Shaping a minibinder against the SipL SPOCS domain

A phenylalanine sat on a loop of the target, beside a run of strands bearing valine, alanine and leucine side chains. The target was a SipL SPOCS domain-containing protein from Bacillota, possibly a single domain of it, and the binder modelled against it was a 63-residue minibinder.

Target sequence: MVEKGILTGFSFRESFITPLFIINTPVLLAEMNLRIDDAEDRVWLNGMVNWAVVAPEAAGTVDLLFEILRENTLIYSIAQSASYYPGGVLLLNAQLQHVDDNPLAGGGVIPAPVRYQLRVTPLSVPSGVQVATVSQTFVASELKATEL

Starting binder sequence: MKKLSKKEQEELRKRAPETIPKKMVKLFKRLFTEMLGWDAYEEDGYLIVQTKKGEPLFALKIN

The predicted pose of the binder on its target:
Amino acid sequence: MVEKGILTGFSFRESFITPLFIINTPVLLAEMNLRIDDAEDRVWLNGMVNWAVVAPEAAGTVDLLFEILRENTLIYSIAQSASYYPGGVLLLNAQLQHVDDNPLAGGGVIPAPVRYQLRVTPLSVPSGVQVATVSQTFVASELKATEL
Amino acid sequence: MKKLSKKEQEELRKRAPETIPKKMVKLFKRLFTEMLGWDAYEEDGYLIVQTKKGEPLFALKIN
């Protein structure tokens, strides 16, 4: 069976002005609402995070978990690690792509606003290193599948 | 390089900027200039970051 996806909703957030420092607690990077007009629709989520490691004195590894949440429920994540050296500066890119197959899992009256969040959780950030985001983009596309 | 005006720098300072250790300033300058293509300079205890065209981006407080 071949399907078409019809775009029925679109929301996005983009930030590139102020670094967000990641130390030992989760950091919210972006959030947005998407109005869902059909319980059978899917939402295609795309996230991109440019992030950096600044390490003056020691070698080590930073481990981050990049997360997508729907209504405060974790629905997707990827882990990314960066190994750094003394005097090192790293610029890295994380990309997340996910299809939320059940955006109204909690129910609700259609059309329903659904909140999506892009978050980063430090899994390991050694002392003496600075970790920050530089920019991020987060996109939600509501798609209705139709038969061909 | 044309530095931001005094008023522009004060507006960046009002945003309650994050603090970086003094020992990391050189590395942050390398990040913002060599890797990201911006201009950055130290002024009055801050690292000021702007575009090559002189547009303000942000400041970081130097500890």

Every verdict on binding here came from scoring the interface of a predicted structure, with nothing measured. At each step a script made one or more changes to the best design so far, the incumbent.

At the start, the binder's second helix lay across target Val54, Val89 and Leu91. Its first and fourth strands met the target loop carrying Ile17, Pro19 and that phenylalanine, Phe21.

The first step was L57Y, in the binder's fourth strand, where leucine only grazed target Ile17. The predicted effect was strongly negative. The variant could not be placed reliably on the target, so its contacts were unknown. Perhaps the larger, more polar tyrosine did not fit the space.

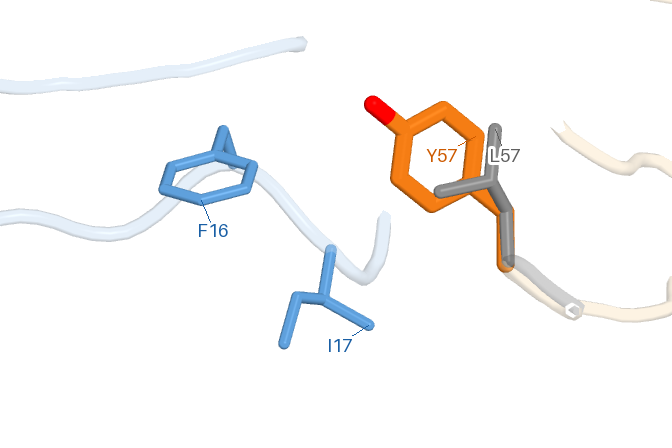
L57Y laid onto the earlier pose near target Phe16 and Ile17, with the old side chain gray, the new one orange and target residues blue. Throughout, dashed lines are the polar contacts of just the one model drawn; the text goes by what most predictions agree on, which may be fewer bonds.

Next came R30K in the second helix, where arginine hydrogen-bonded to the backbone of target Gly87. Predicted binding was essentially unchanged, and the incumbent stayed. Lysine merely brushed target Val89, which suggested that the hydrogen bond was dispensable, at least with another long, positive side chain in place.

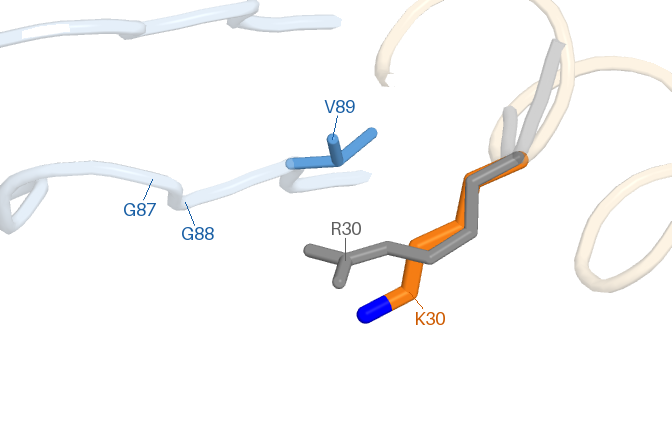
R30K beside target Gly87, Gly88 and Val89.

Step three, W38L, replaced a binder loop tryptophan that had only marginal contact with target Val134. The variant was a better predicted binder and became the incumbent. Leu38 settled against target Ile17, probably because a compact aliphatic side chain could reach that nonpolar surface more easily than the broad, rigid ring.

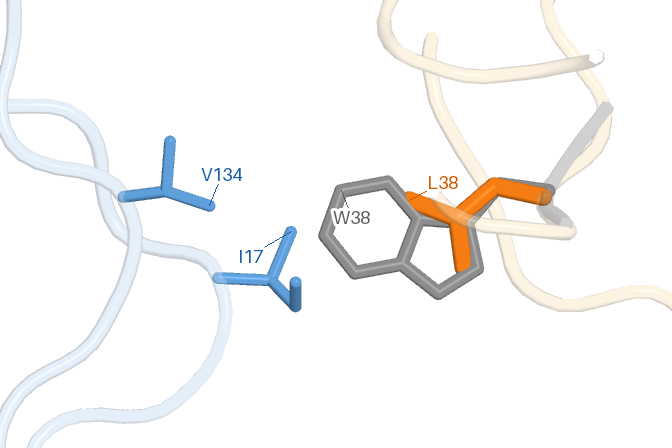
W38L with target Ile17 and Val134.

L36Y followed, at a second-helix leucine that rested on target Leu91. This was a far poorer predicted binder, with no dependable bound arrangement. A plausible cause was the cost of forcing a ring tipped with a hydroxyl into a greasy contact.

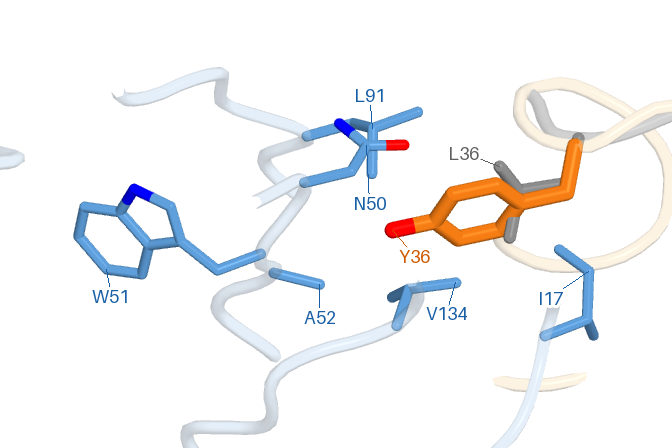
L36Y laid onto the earlier pose among target Ile17, Asn50, Ala52, Leu91 and Val134.

In step five, M24E put a charge where a second-helix methionine lay against target Val54, Pro56, Val129 and Gln130. The predicted effect was neutral, so Met24 was retained. Glutamate lost the valines but stayed with target Pro56 and Gln130, hydrogen-bonding to the latter. The polar gain may have offset the nonpolar loss.

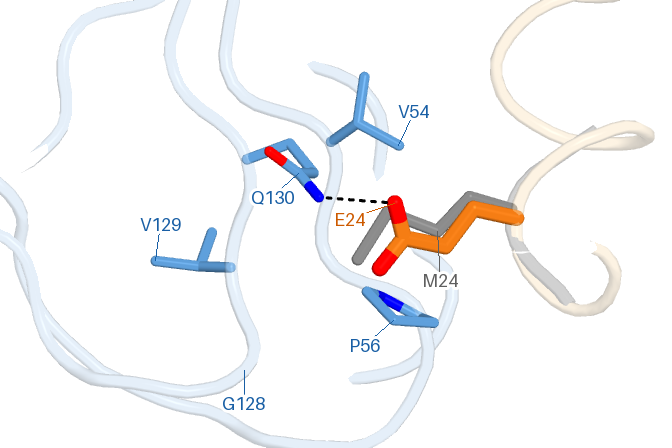
M24E with target Val54, Pro56, Val129 and Gln130.

One helical turn along, F28R replaced a ring that touched target Phe21, Val54 and Gln130. The predicted effect was large and negative, and no trustworthy complex emerged. Binder Phe28 had bridged the target's loop and strands, and a charged arginine was probably ill suited to that largely nonpolar gap.

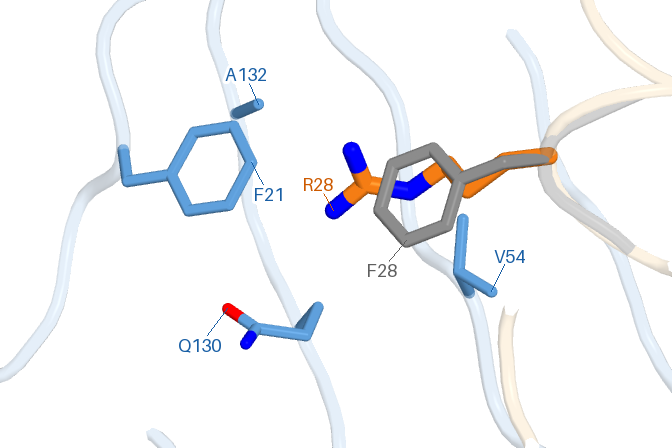
F28R laid onto the earlier pose near target Phe21, Val54, Gln130 and Ala132.

Step seven combined P21S, M35T and L38Y. In the binder's loops, Pro21 skimmed target Gln130 and Leu38 leaned on target Ile17, while Met35 in the second helix spanned target Val89, Leu90 and Leu91. Together they made a much poorer predicted binder.

Ser21 behaved much like the proline, but Thr35 reached only target Leu91 and Tyr38 found no lasting partner. Binder Met24 also left target Val54, although Arg30 bonded to target Gly87 and Phe58 picked up target Thr18. Lost nonpolar contact was a likely cause, but no single change could be blamed.

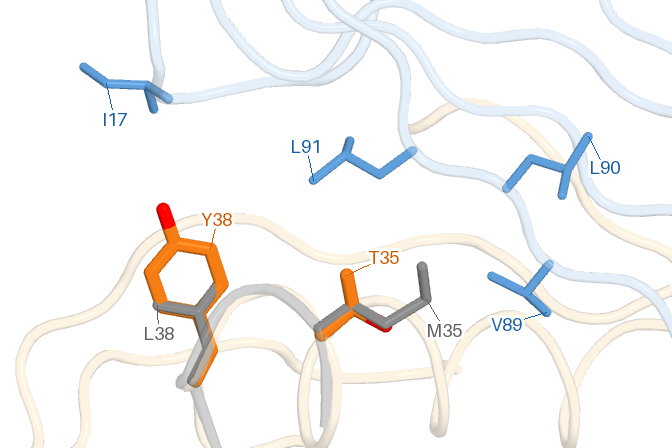
M35T and L38Y with target Ile17, Val89, Leu90 and Leu91.

Step eight was E18Y, in the first strand, where glutamate lay against target Phe21. The predicted effect was positive, and the change joined Leu38 in the incumbent. Tyr18 contacted target Leu20 and Phe21 and hydrogen-bonded to the backbone of the latter. Its ring and hydroxyl seemed to suit a loop offering both greasy side chains and an accessible backbone. Elsewhere, binder Pro21 closed on target Gln130, Met24 traded target Pro56 for Ala55, and Lys23 lost its salt bridge to target Glu57.

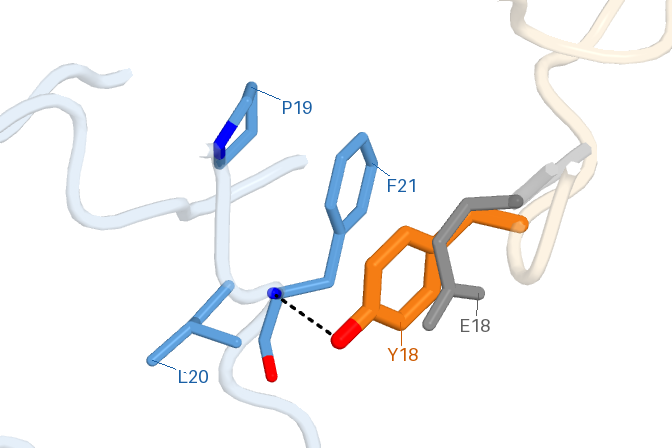
E18Y beside target Pro19, Leu20 and Phe21.

Y18Q, L36F and L60T then arrived together. Binder Tyr18 held target Leu20 and Phe21, Leu36 touched target Leu91 and Val134, and Leu60 in the fourth strand pressed on target Phe21. The result was a poorer predicted binder.

Gln18 kept both loop partners and hydrogen-bonded to the backbones of target Pro19 and Phe21, and Phe36 added target Ile17. Thr60, however, scarcely reached target Phe21, and binder Met24 slid off target Val54 amid other rearrangements. Thinner cover over the target's phenylalanine may have outweighed the gains, though the changes were not tested separately.

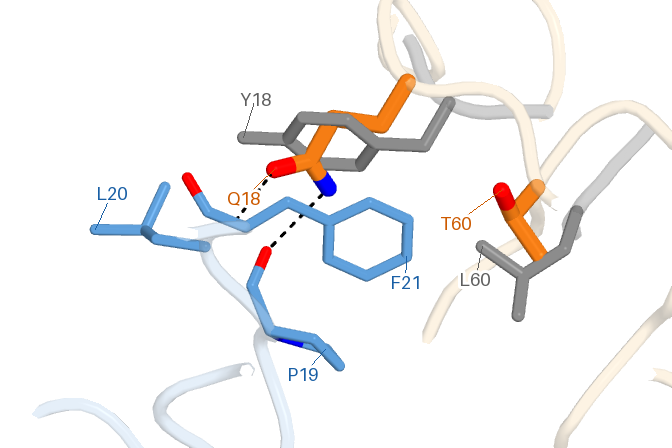
Y18Q and L60T with target Pro19, Leu20 and Phe21.

Step ten brought K14E, P17K and L38M. Neither Lys14, in the binder's first helix, nor Pro17, in a binder loop, touched the target consistently, while Leu38 sat on target Ile17. This gave a better predicted binder, and all three changes were carried forward. Glu14 and Lys17 stayed clear of the target, Met38 kept target Ile17, and binder Phe32 newly met target Pro19. That extra contact may have helped, but which change mattered remained unclear.

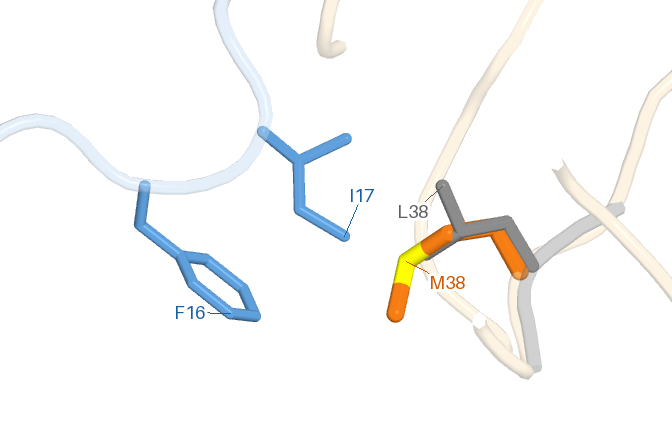
L38M next to target Phe16 and Ile17.

F28V next shortened the second-helix side chain lying between target Phe21, Val54 and Gln130. The predicted effect was sharply negative. Val28 retained only target Val54. Taken with the arginine result, this implied that the position needed size as well as nonpolar character.

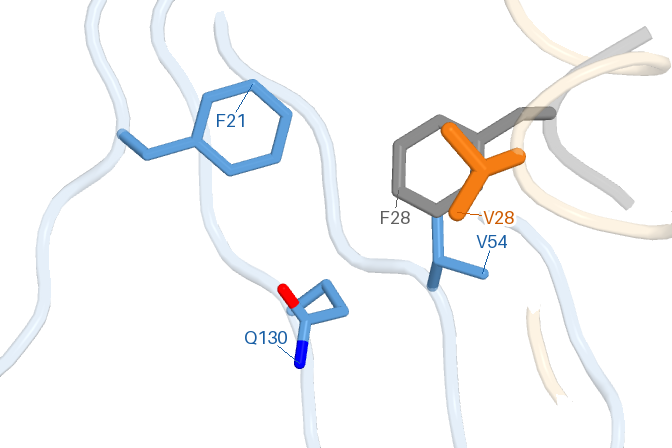
F28V with target Phe21, Val54 and Gln130.

In step twelve, Y18F removed the hydroxyl from the tyrosine that lay on target Leu20 and Phe21 and bonded to the backbone there. The variant was a far poorer predicted binder. Phe18 kept both ring contacts but lost the hydrogen bond. A restored salt bridge from binder Lys23 to target Glu57 did not compensate, nor did contact between binder Leu27 and target Pro56. The hydroxyl's bond therefore looked like an important part of tyrosine's contribution.

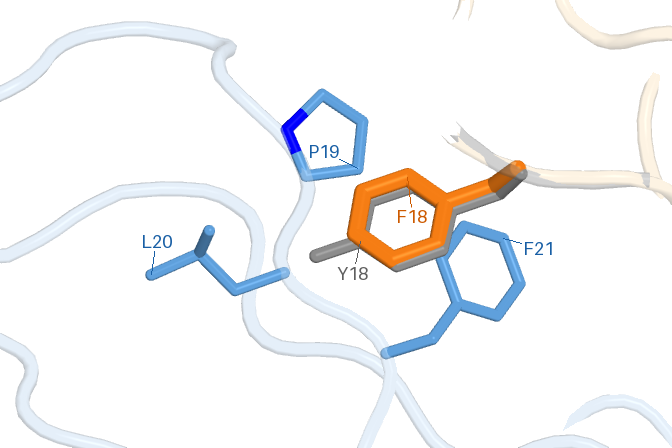
Y18F beside target Pro19, Leu20 and Phe21.

L27V altered a second-helix leucine nestled among target Val54, Gly87 and Val89. Its predicted effect was strongly negative, leaving no credible docked structure. Valine is shorter and less comfortable in a helix, and either property could have been responsible.

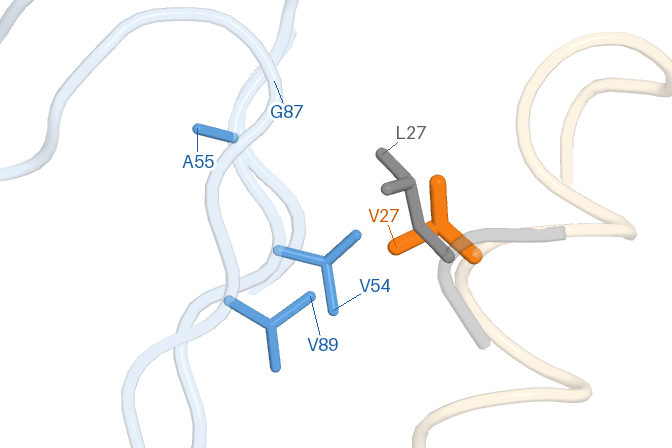
L27V with target Val54, Ala55, Gly87 and Val89.

Step fourteen grouped L27Y, L57F and F58L. Binder Leu27 touched target Val54, Gly87 and Val89. In the fourth strand, Leu57 by now rested on target Ile17, and Phe58 covered target Ile17 and Pro19. A much poorer predicted binder resulted, and its position on the target was uncertain. Crowding from the new rings or loss of the old one might have explained it.

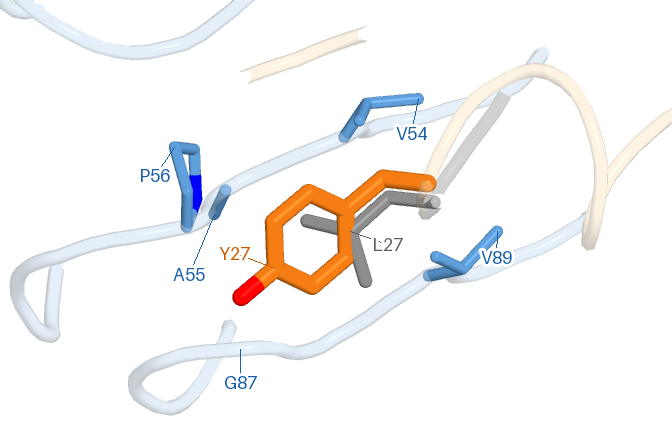
L27Y among target Val54, Ala55, Pro56, Gly87 and Val89.

F32M, M35R and M38F came next. In the second helix, Phe32 touched target Pro19 and Met35 lay over target Val89 and Leu91, while Met38 in the loop met target Ile17. The combined predicted effect was heavily negative, with no reliable complex to inspect. A charge on the valine and leucine patch was a reasonable suspect, but the other changes could also have contributed.

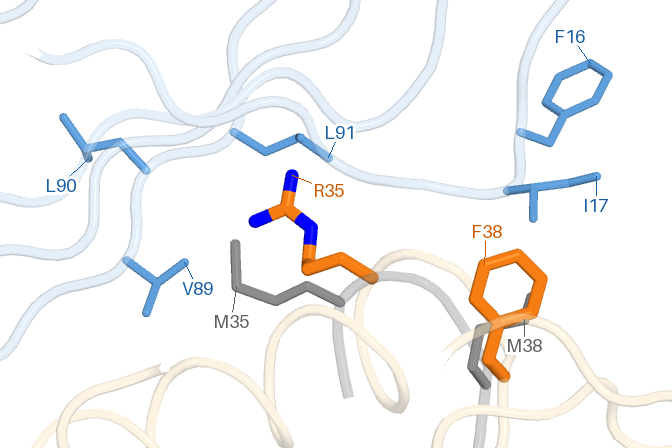
M35R and M38F with target Phe16, Ile17, Val89, Leu90 and Leu91.

Step sixteen, R30A, trimmed the second-helix arginine, which at this stage only brushed target Val89. It produced a far poorer predicted binder. Ala30 made no persistent contact and the binder shifted, losing both the bond from Tyr18 to target Phe21 and the contact between Phe32 and target Pro19. Arginine's own contacts did not explain so large an effect. Since lysine had been tolerated, length or positive charge may have helped orient the binder.

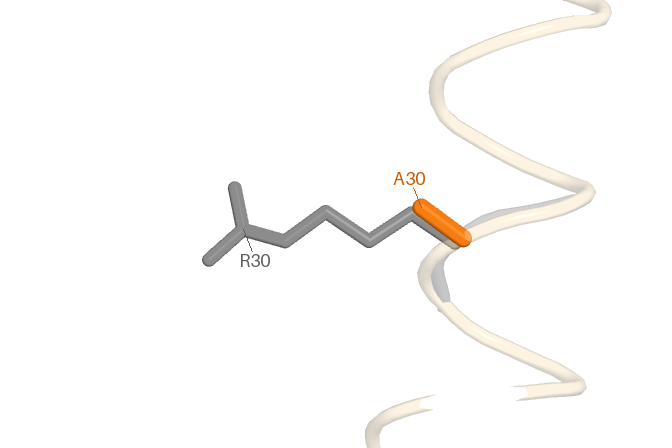
R30A, with the old binder laid onto the new pose and no target residue near enough to draw.

The best design overall was the incumbent from step ten, which carried K14E, P17K, E18Y and W38M relative to the start. It was a far better predicted binder than the starting design, and its interface was modelled with confidence.

Final binder sequence: MKKLSKKEQEELRERAKYTIPKKMVKLFKRLFTEMLGMDAYEEDGYLIVQTKKGEPLFALKIN

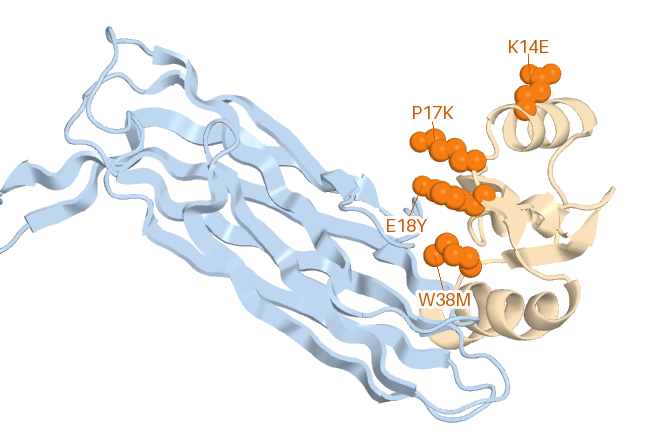
The whole final complex, with the target pale blue, the binder pale orange and side chains that differ from the start as orange spheres.

Along the target's strands, the predictions favored a nonpolar helical face built from binder Leu27, Phe28, Leu31, Met35 and Leu36, with a large ring at position 28 reaching across to target Phe21. Around that phenylalanine they favored binder Tyr18 with its hydrogen bond to the backbone, accompanied by Ile20 and Leu60. Target Ile17 and Pro19 were covered by binder Phe32, Leu57, Phe58 and an aliphatic leucine or methionine at position 38. Binder position 24 accepted methionine or glutamate, and position 30 accepted arginine or lysine.

In the binder, the predictions argued against shrinking positions 27, 28 or 30, putting arginine at 28, placing tyrosine at 36 or 57, and stripping the hydroxyl from Tyr18. Polar replacements at 35 and 60 also looked unfavorable, though they were only tried alongside other changes.